Minibinder variants against Staphylococcal nuclease domain-containing protein 1

The target is the TNase-like domain of Staphylococcal nuclease domain-containing protein 1 from Drosophila melanogaster.

Target sequence: LRTEAIVEFVASGSRLRIFVPKDSCLVTFLLAGISCPRSSRPALNGVPAQEGEPFGDEALTFTRERVLQRDVSVHIDTTDKAGSSVIGWLWTDSGANLSVALVEEGLAEVHFSAEKSEYYRQLKIAEDRAKAAKKNIWTN

Starting binder sequence: GIEEIAKELLKEIKKAGSPIAYLQAEQVRKIVLSGDTSEKNLRDARSIIKSIYEQLKQKRVPKKAVKKIMRLANKAYNEYEALGN

The two are predicted to dock like this:
Amino acid sequence: LRTEAIVEFVASGSRLRIFVPKDSCLVTFLLAGISCPRSSRPALNGVPAQEGEPFGDEALTFTRERVLQRDVSVHIDTTDKAGSSVIGWLWTDSGANLSVALVEEGLAEVHFSAEKSEYYRQLKIAEDRAKAAKKNIWTN
Amino acid sequence: GIEEIAKELLKEIKKAGSPIAYLQAEQVRKIVLSGDTSEKNLRDARSIIKSIYEQLKQKRVPKKAVKKIMRLANKAYNEYEALGN
């Protein structure tokens, strides 16, 4: 499924909530092909605060600054196992592949599920660059 | 059989104009046609069917169409579950 969407909320670097006008629906969207560190979560009505992983909040900020409340293009490949989220690829309003952008900044790792995607080479090049520059996740 | 029920389910969701519910129904079809009635697969199929309902409500699909779609989804699930008995 290829469609336009509006990003209404960013939960982590790779977890978004999007509005799809063609379906008149709000859905959880997961970036395919990458693994982002988990962001911190504040305490909320009976749920205690949860500490994020290193660089999780940086990944969240990176994604939020680029897509929140903006029109984006998405290619939805599938749903998660529970069917409650969709998984795919997202391009910002400037035309950047968000998964590639996160990996290039050292804010996500390439996940093995990307191996069969058409974006795998781009992701690996971006990851190698981030490693060589010792960005964020790759600092040590 | 299960295959014909799943085919009709996808057809009815396509008529309802919910591409996301269609993707969800394709996942249900994959599970029920696998023949694998593990506890995990049964739970996943039920969860996805619930998600289809919520998606159709959010899209404001007419109640009559929602009823028909959910009948087909539950029928496919019941026949699939019976494979494990």

Every effect reported here rests on how a structure prediction model rates the interface, so structures and outcomes alike are computed, not measured.

The first trial makes Q24L+S47F, in helices 2 and 3 of the starting binder, which has no reliable placement on the target. The sequence containing both edits is predicted to bind more loosely than this parent. Its placement is also uncertain, so no contact explains the result, and the pair is dropped.

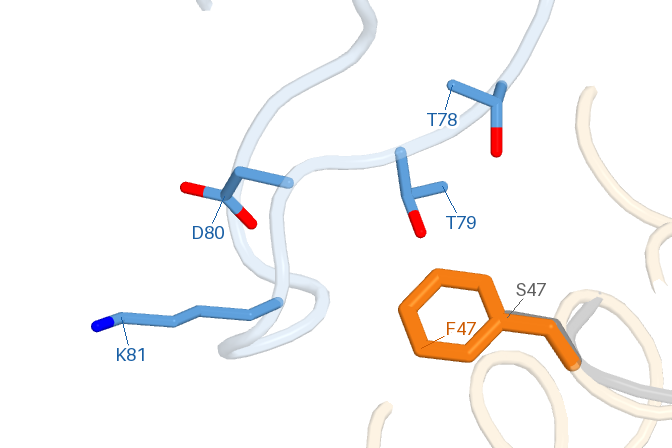
S47F near target T78, T79, D80 and K81, with the old binder overlaid on the new pose, the old side chain gray, the new one orange and target residues blue. Only one of the repeated predictions is pictured each time, with dashes for its possible hydrogen bonds; the description keeps to bonds found in a majority of the models.

Q27T shortens a helix 2 glutamine whose partners are unknown in this parent. The variant's predicted affinity comes out behind. The complex stays unresolved, though threonine's β-branch may be a poor fit for the helix. Q27 stays.

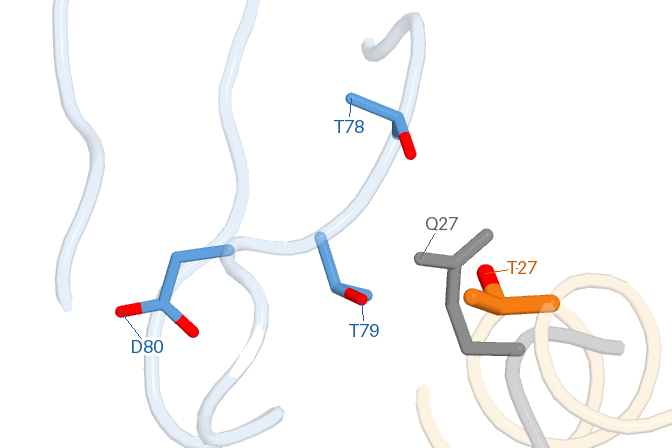
Q27T beside target T78, T79 and D80.

P19H+I48L alters helices 2 and 3, again with no dependable contacts to start from. If these edits were made, binding would probably be improved. The binder now has a defined placement: H19 lies against target L1, K22 and D23, hydrogen bonding to D23 through both backbone and side chain, while L48 rests on target A82 and G83. Proline has no backbone NH to donate, which may matter, but this trial cannot divide the credit. The variant becomes the parent.

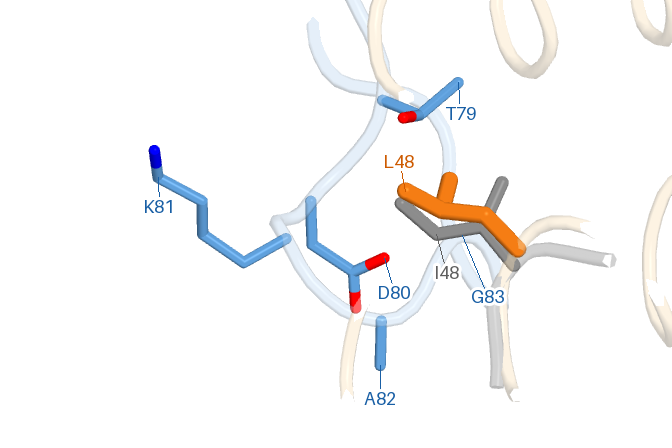
I48L with target residues T79 through G83.

S18T adds a methyl group to a loop serine that grazes target D23. Following this edit, the binder is expected to bind less tightly than the parent. It can no longer be placed reliably, perhaps because branching disturbs the loop leading into H19. Serine is kept.

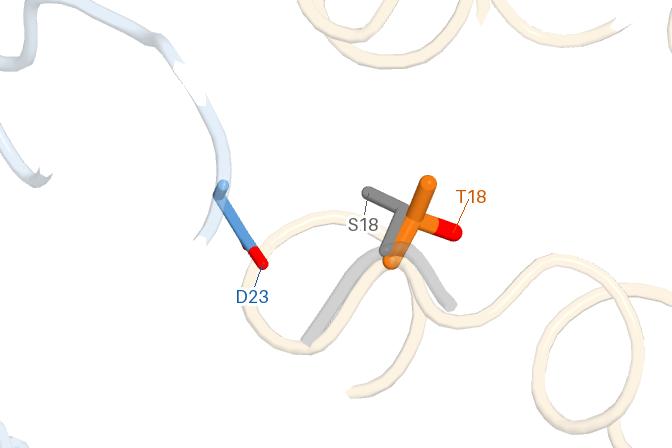
S18T next to target D23.

L23A+Q58W replaces a helix 2 leucine touching target I76 and a helix 3 glutamine that meets target C25 and hydrogen bonds to the backbone of target L26. The sequence containing the pair is predicted to bind far more loosely, and is set aside. No clear binding mode remains. Lost hydrophobic contact, a lost hydrogen bond or tryptophan's bulk could each be responsible.

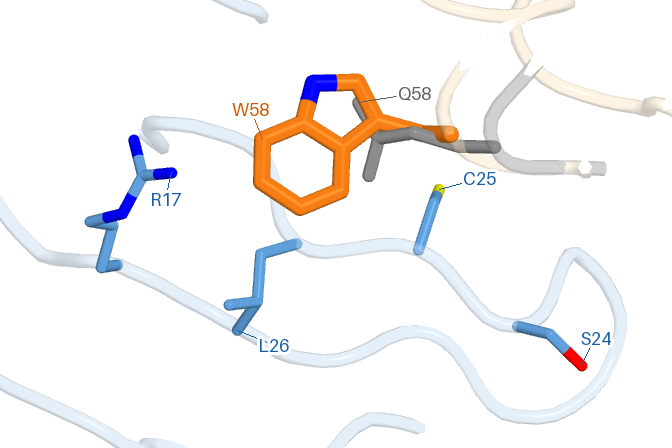
Q58W among target R17, S24, C25 and L26.

S47Y puts an aromatic ring in helix 3, where serine contacts target A82 and hydrogen bonds to its backbone. The variant's computed affinity falls behind the parent's. Tyrosine still touches target A82 but makes no such bond, and among other shifts L23 leaves target I76. A small hydrogen bond donor seems better suited so close to the target backbone, and S47 remains.

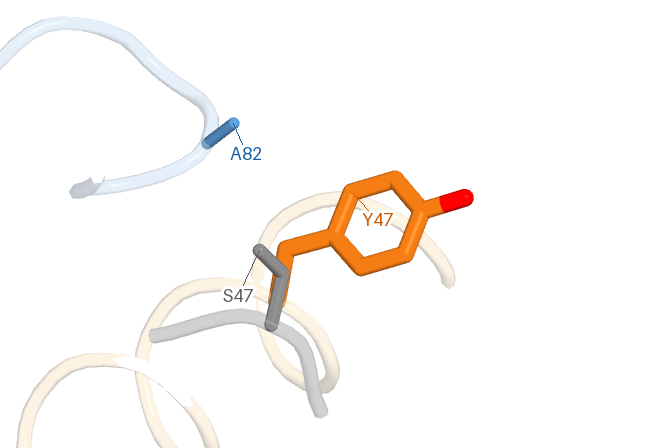
S47Y alongside target A82.

N78D adds a negative charge to binder helix 4, at a position with no lasting target contact. If it were made, binding would probably be slightly compromised. Aspartate finds no steady partner either, and although I20 gains a contact with target V20, the contacts do not explain the small decline. The parent is retained.

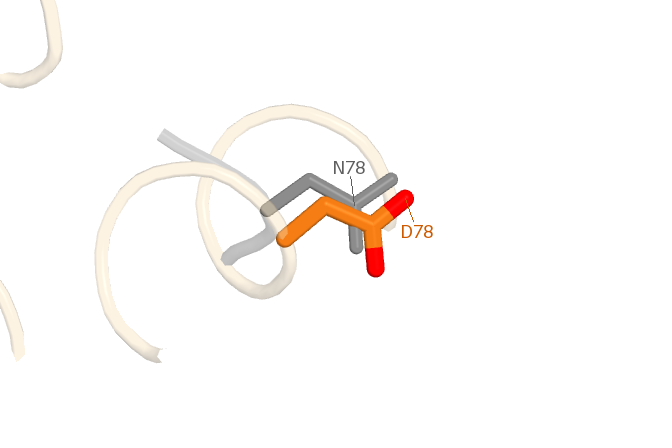
N78D, with no target residue near enough to draw.

G17T gives a side chain to a loop glycine at the fringe of target D23. After this edit, the binder is predicted to bind less tightly. Threonine is just as peripheral, but L23 loses target I76 and binder K30 approaches the like-charged target K81. The loop may need glycine's conformational freedom, and G17 is kept.

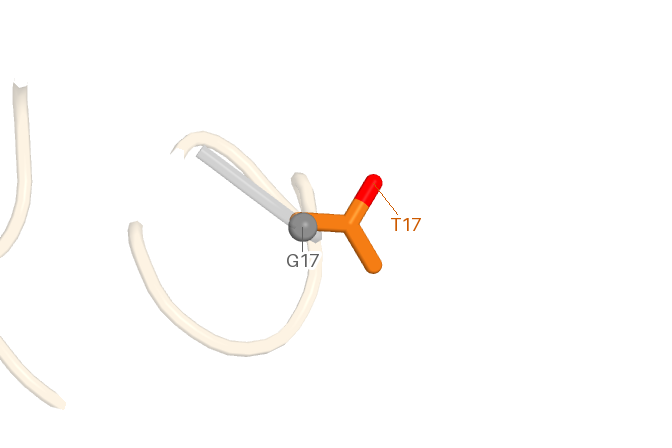
G17T, with no target residue within drawing range.

S51N lengthens a helix 3 serine that sits against target G83 and hydrogen bonds to its backbone. The sequence containing S51N is predicted to bind far more tightly. Asparagine keeps those interactions and also bonds to the backbone of target A82. Its longer reach plausibly suits a loop where alanine and glycine leave the main chain exposed. The edit is carried forward.

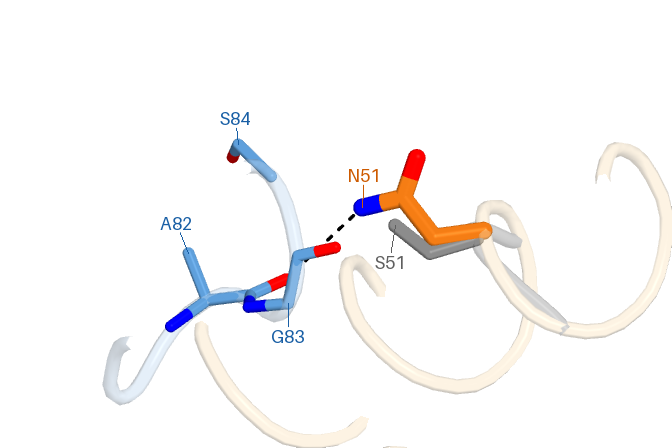
S51N facing target A82, G83 and S84.

N51W exchanges that asparagine, with its bonds to target A82 and G83, for a large ring. The variant's modelled affinity comes out about even with the parent's. Tryptophan gives up the bonds and lies across target G83 and S84, while Q55 leaves target C25. Surface coverage may compensate for hydrogen bonding, giving two ways to improve on serine. N51 stays.

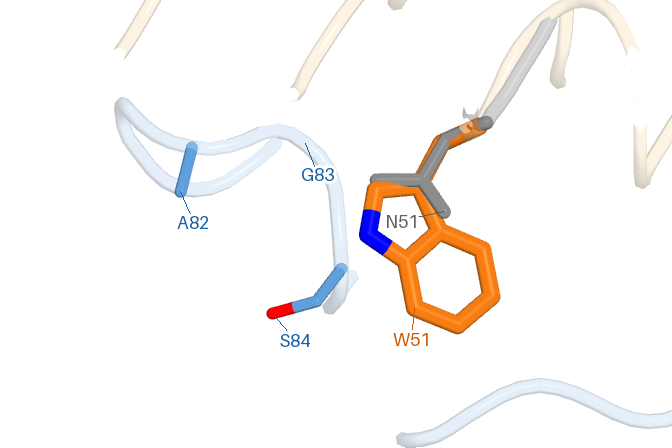
N51W facing target A82, G83 and S84.

Q55A trims a helix 3 glutamine resting on target C25. If this edit were made, binding would probably be improved. Alanine only brushes target C25, and binder I20 now settles against that cysteine. Removing a long polar side chain may make room for a more suitable hydrophobic partner. Q55A joins the parent.

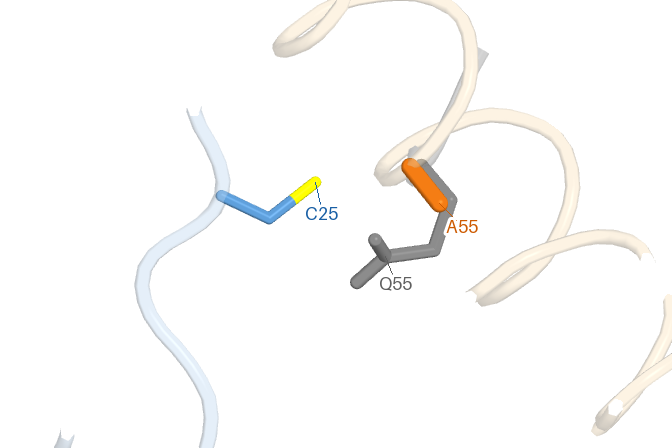
Q55A near target C25.

S47P places proline in helix 3, at the serine bonded to the backbone of target A82. Following this edit, the binder is expected to bind much less tightly. Proline touches target A82 without the bond, L48 loses contact with target G83, and N51 loses its bond there. As with tyrosine, the missing hydroxyl probably matters, here perhaps compounded by helix distortion. The edit is dropped.

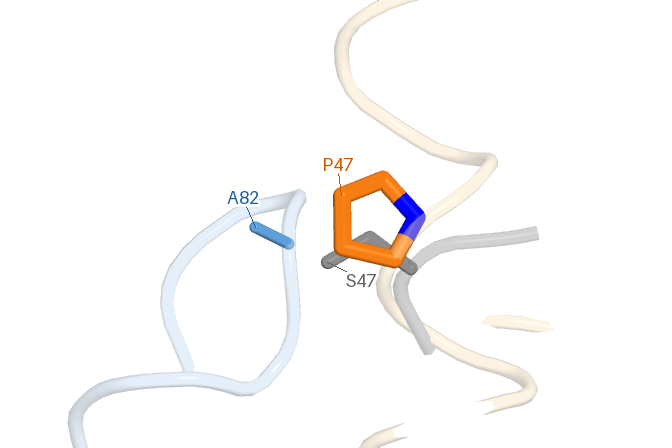
S47P alongside target A82.

S18K puts a long, positive side chain on the loop position that skims target D23. The sequence containing it is predicted to bind far more loosely. Lysine bonds to the backbone of target D23, but I20 no longer nestles against that residue, L23 leaves target I76, and K59 loses its bond to target K22. Taken with S18T, this suggests that a small serine lets the surrounding residues seat properly. S18 remains.

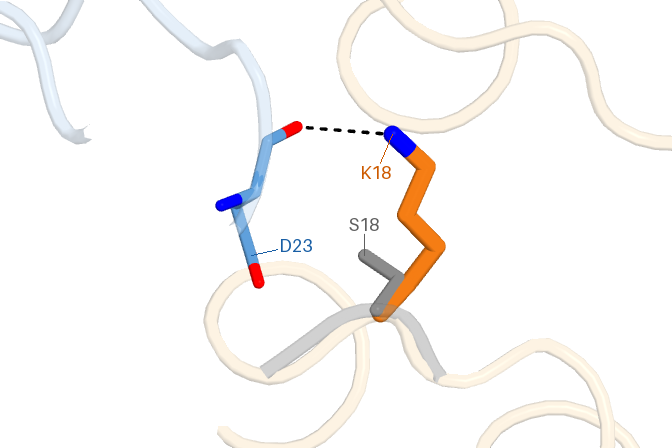
S18K next to target D23.

Q58R alters the helix 3 glutamine that touches target C25 and bonds to the backbone of target L26. The variant's predicted affinity comes out far behind. Arginine still reaches target C25, but the bond disappears and I20 loses its contact with the cysteine. Glutamine's length and neutral amide probably match this strand's backbone better, and it is kept.

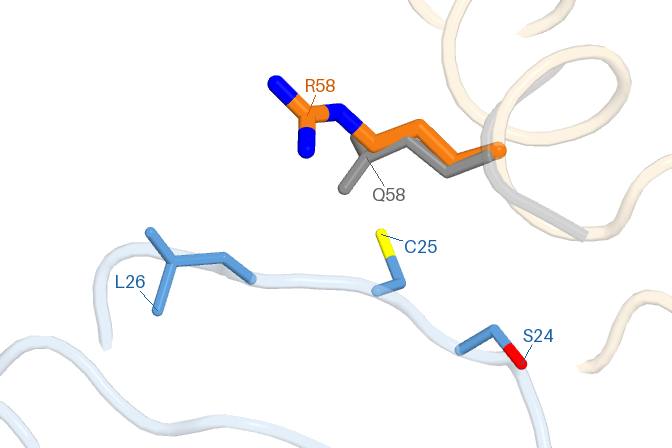
Q58R by target S24, C25 and L26.

H19K replaces the helix 2 histidine set against target L1, K22 and D23. If it were made, binding would probably be severely compromised. Lysine keeps target L1 and the bond from its own backbone to target D23, but loses the side-chain bond and the other packing, while L23 leaves target I76. Ring shape appears to count for more than a positive charge near the aspartate. H19 stays.

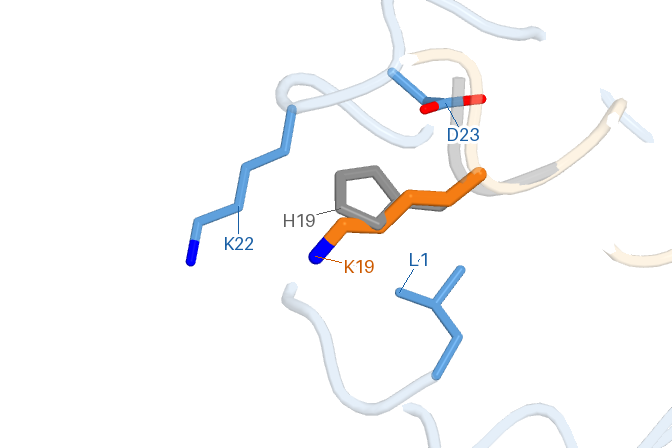
H19K with target L1, K22 and D23.

L48V+Q58I changes two helix 3 residues: the leucine spanning target K81, A82 and G83, and the glutamine engaging target C25 and L26. Following these edits, the binder is predicted to bind much less tightly. It docks differently, with V48 lacking a steady partner and I58 against target C25 and I76. Shorter reach at 48 and the missing amide at 58 could both contribute. Neither edit is kept.

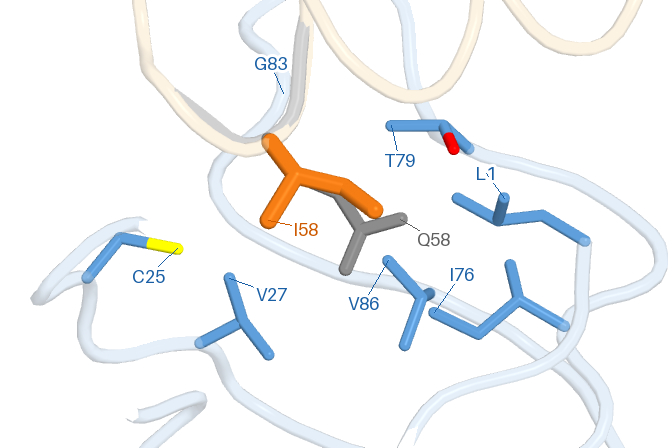
Q58I among target residues including C25, V27 and I76, with the old binder overlaid on the new pose.

Q24M replaces a helix 2 glutamine that hydrogen bonds to the backbone of target G83. The sequence containing it is predicted to bind slightly more tightly. Methionine gives up the bond and makes only glancing contact with target T79 and G83, so the contacts offer little explanation for the small gain. The variant becomes the parent.

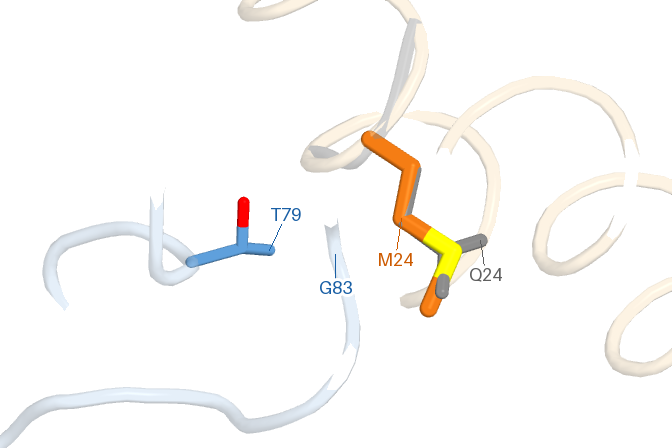
Q24M near target T79 and G83.

L48I restores the starting residue where leucine covers target K81 through G83 and shares a main-chain hydrogen bond with target A82. The variant's computed affinity comes out behind. Isoleucine keeps those contacts, but Q27 loses its bonds to target T78 and T79, and Q58 its bond to target S24. Branching near the backbone may shift how the helices sit, consistent with the valine-containing pair. L48 is retained.

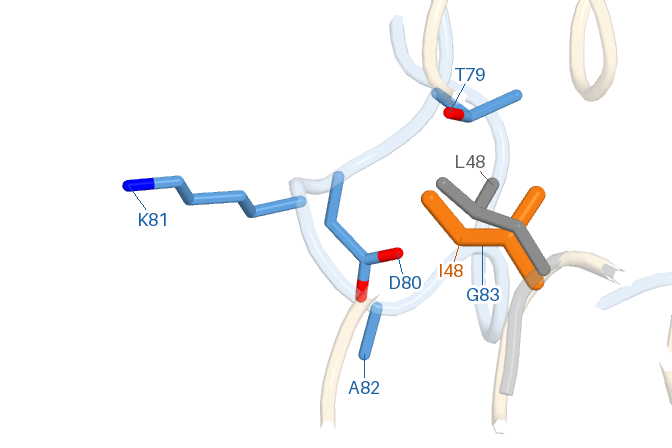
L48I with target residues T79 through G83.

Q27Y+D44W introduces two aromatics. In the parent, Q27 in helix 2 bonds to target T78 and the backbone of target T79, while D44 in helix 3 lies against target K81 and A82. If both edits were made, binding would probably be greatly compromised. Y27 bonds to target D77 and T78, and W44 to target T79 and D80, but I31 and N41 lose their interactions with target K81. The added bulk may displace more useful contacts, though neither edit can be singled out. The pair is dropped.

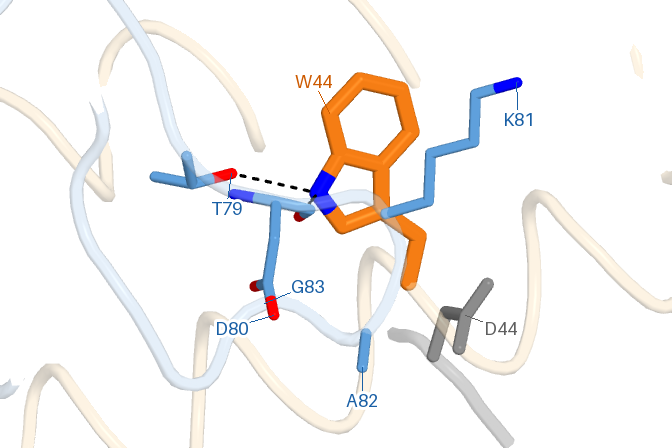
D44W with target residues T79 through G83.

The best design overall carries P19H+Q24M+I48L+S51N+Q55A. It has a confidently modelled interface and is predicted to bind far more tightly than the start.

Final binder sequence: GIEEIAKELLKEIKKAGSHIAYLMAEQVRKIVLSGDTSEKNLRDARSLIKNIYEALKQKRVPKKAVKKIMRLANKAYNEYEALGN

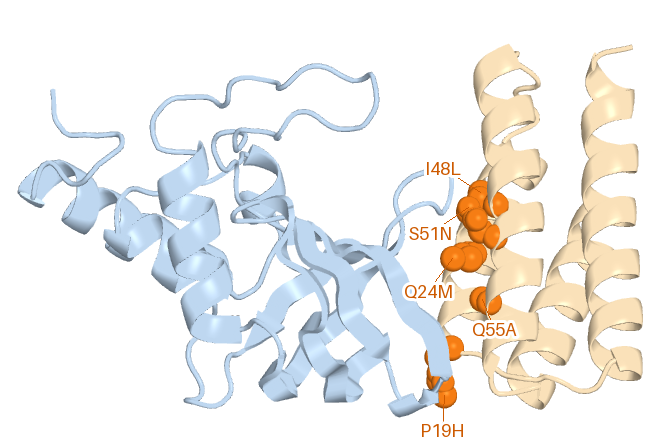
The whole final complex, with the target pale blue, the binder pale orange and side chains that differ from the start as orange spheres.

The predictions favor a binder that holds two patches of this target, often through the target's backbone. At target K22 through L26, they favor histidine at binder position 19 to engage target D23, glutamine at 58 to bond to the strand, and a small alanine at 55, which appears to let I20 reach target C25. Binder K59 adds a bond to target K22, and L23 supplies hydrophobic contact with nearby target I76.

At target T78 through G83, they favor serine at binder position 47, leucine at 48 and asparagine at 51, where tryptophan does about as well. Binder Q27 bonds to the two threonines, and I31, N41 and D44 surround target K81. Methionine at 24 offers a slight predicted benefit.

The predictions disfavor enlarging binder G17 or S18, lysine at 19, proline or tyrosine at 47, β-branching at 48, arginine at 58, and paired aromatics at 27 and 44.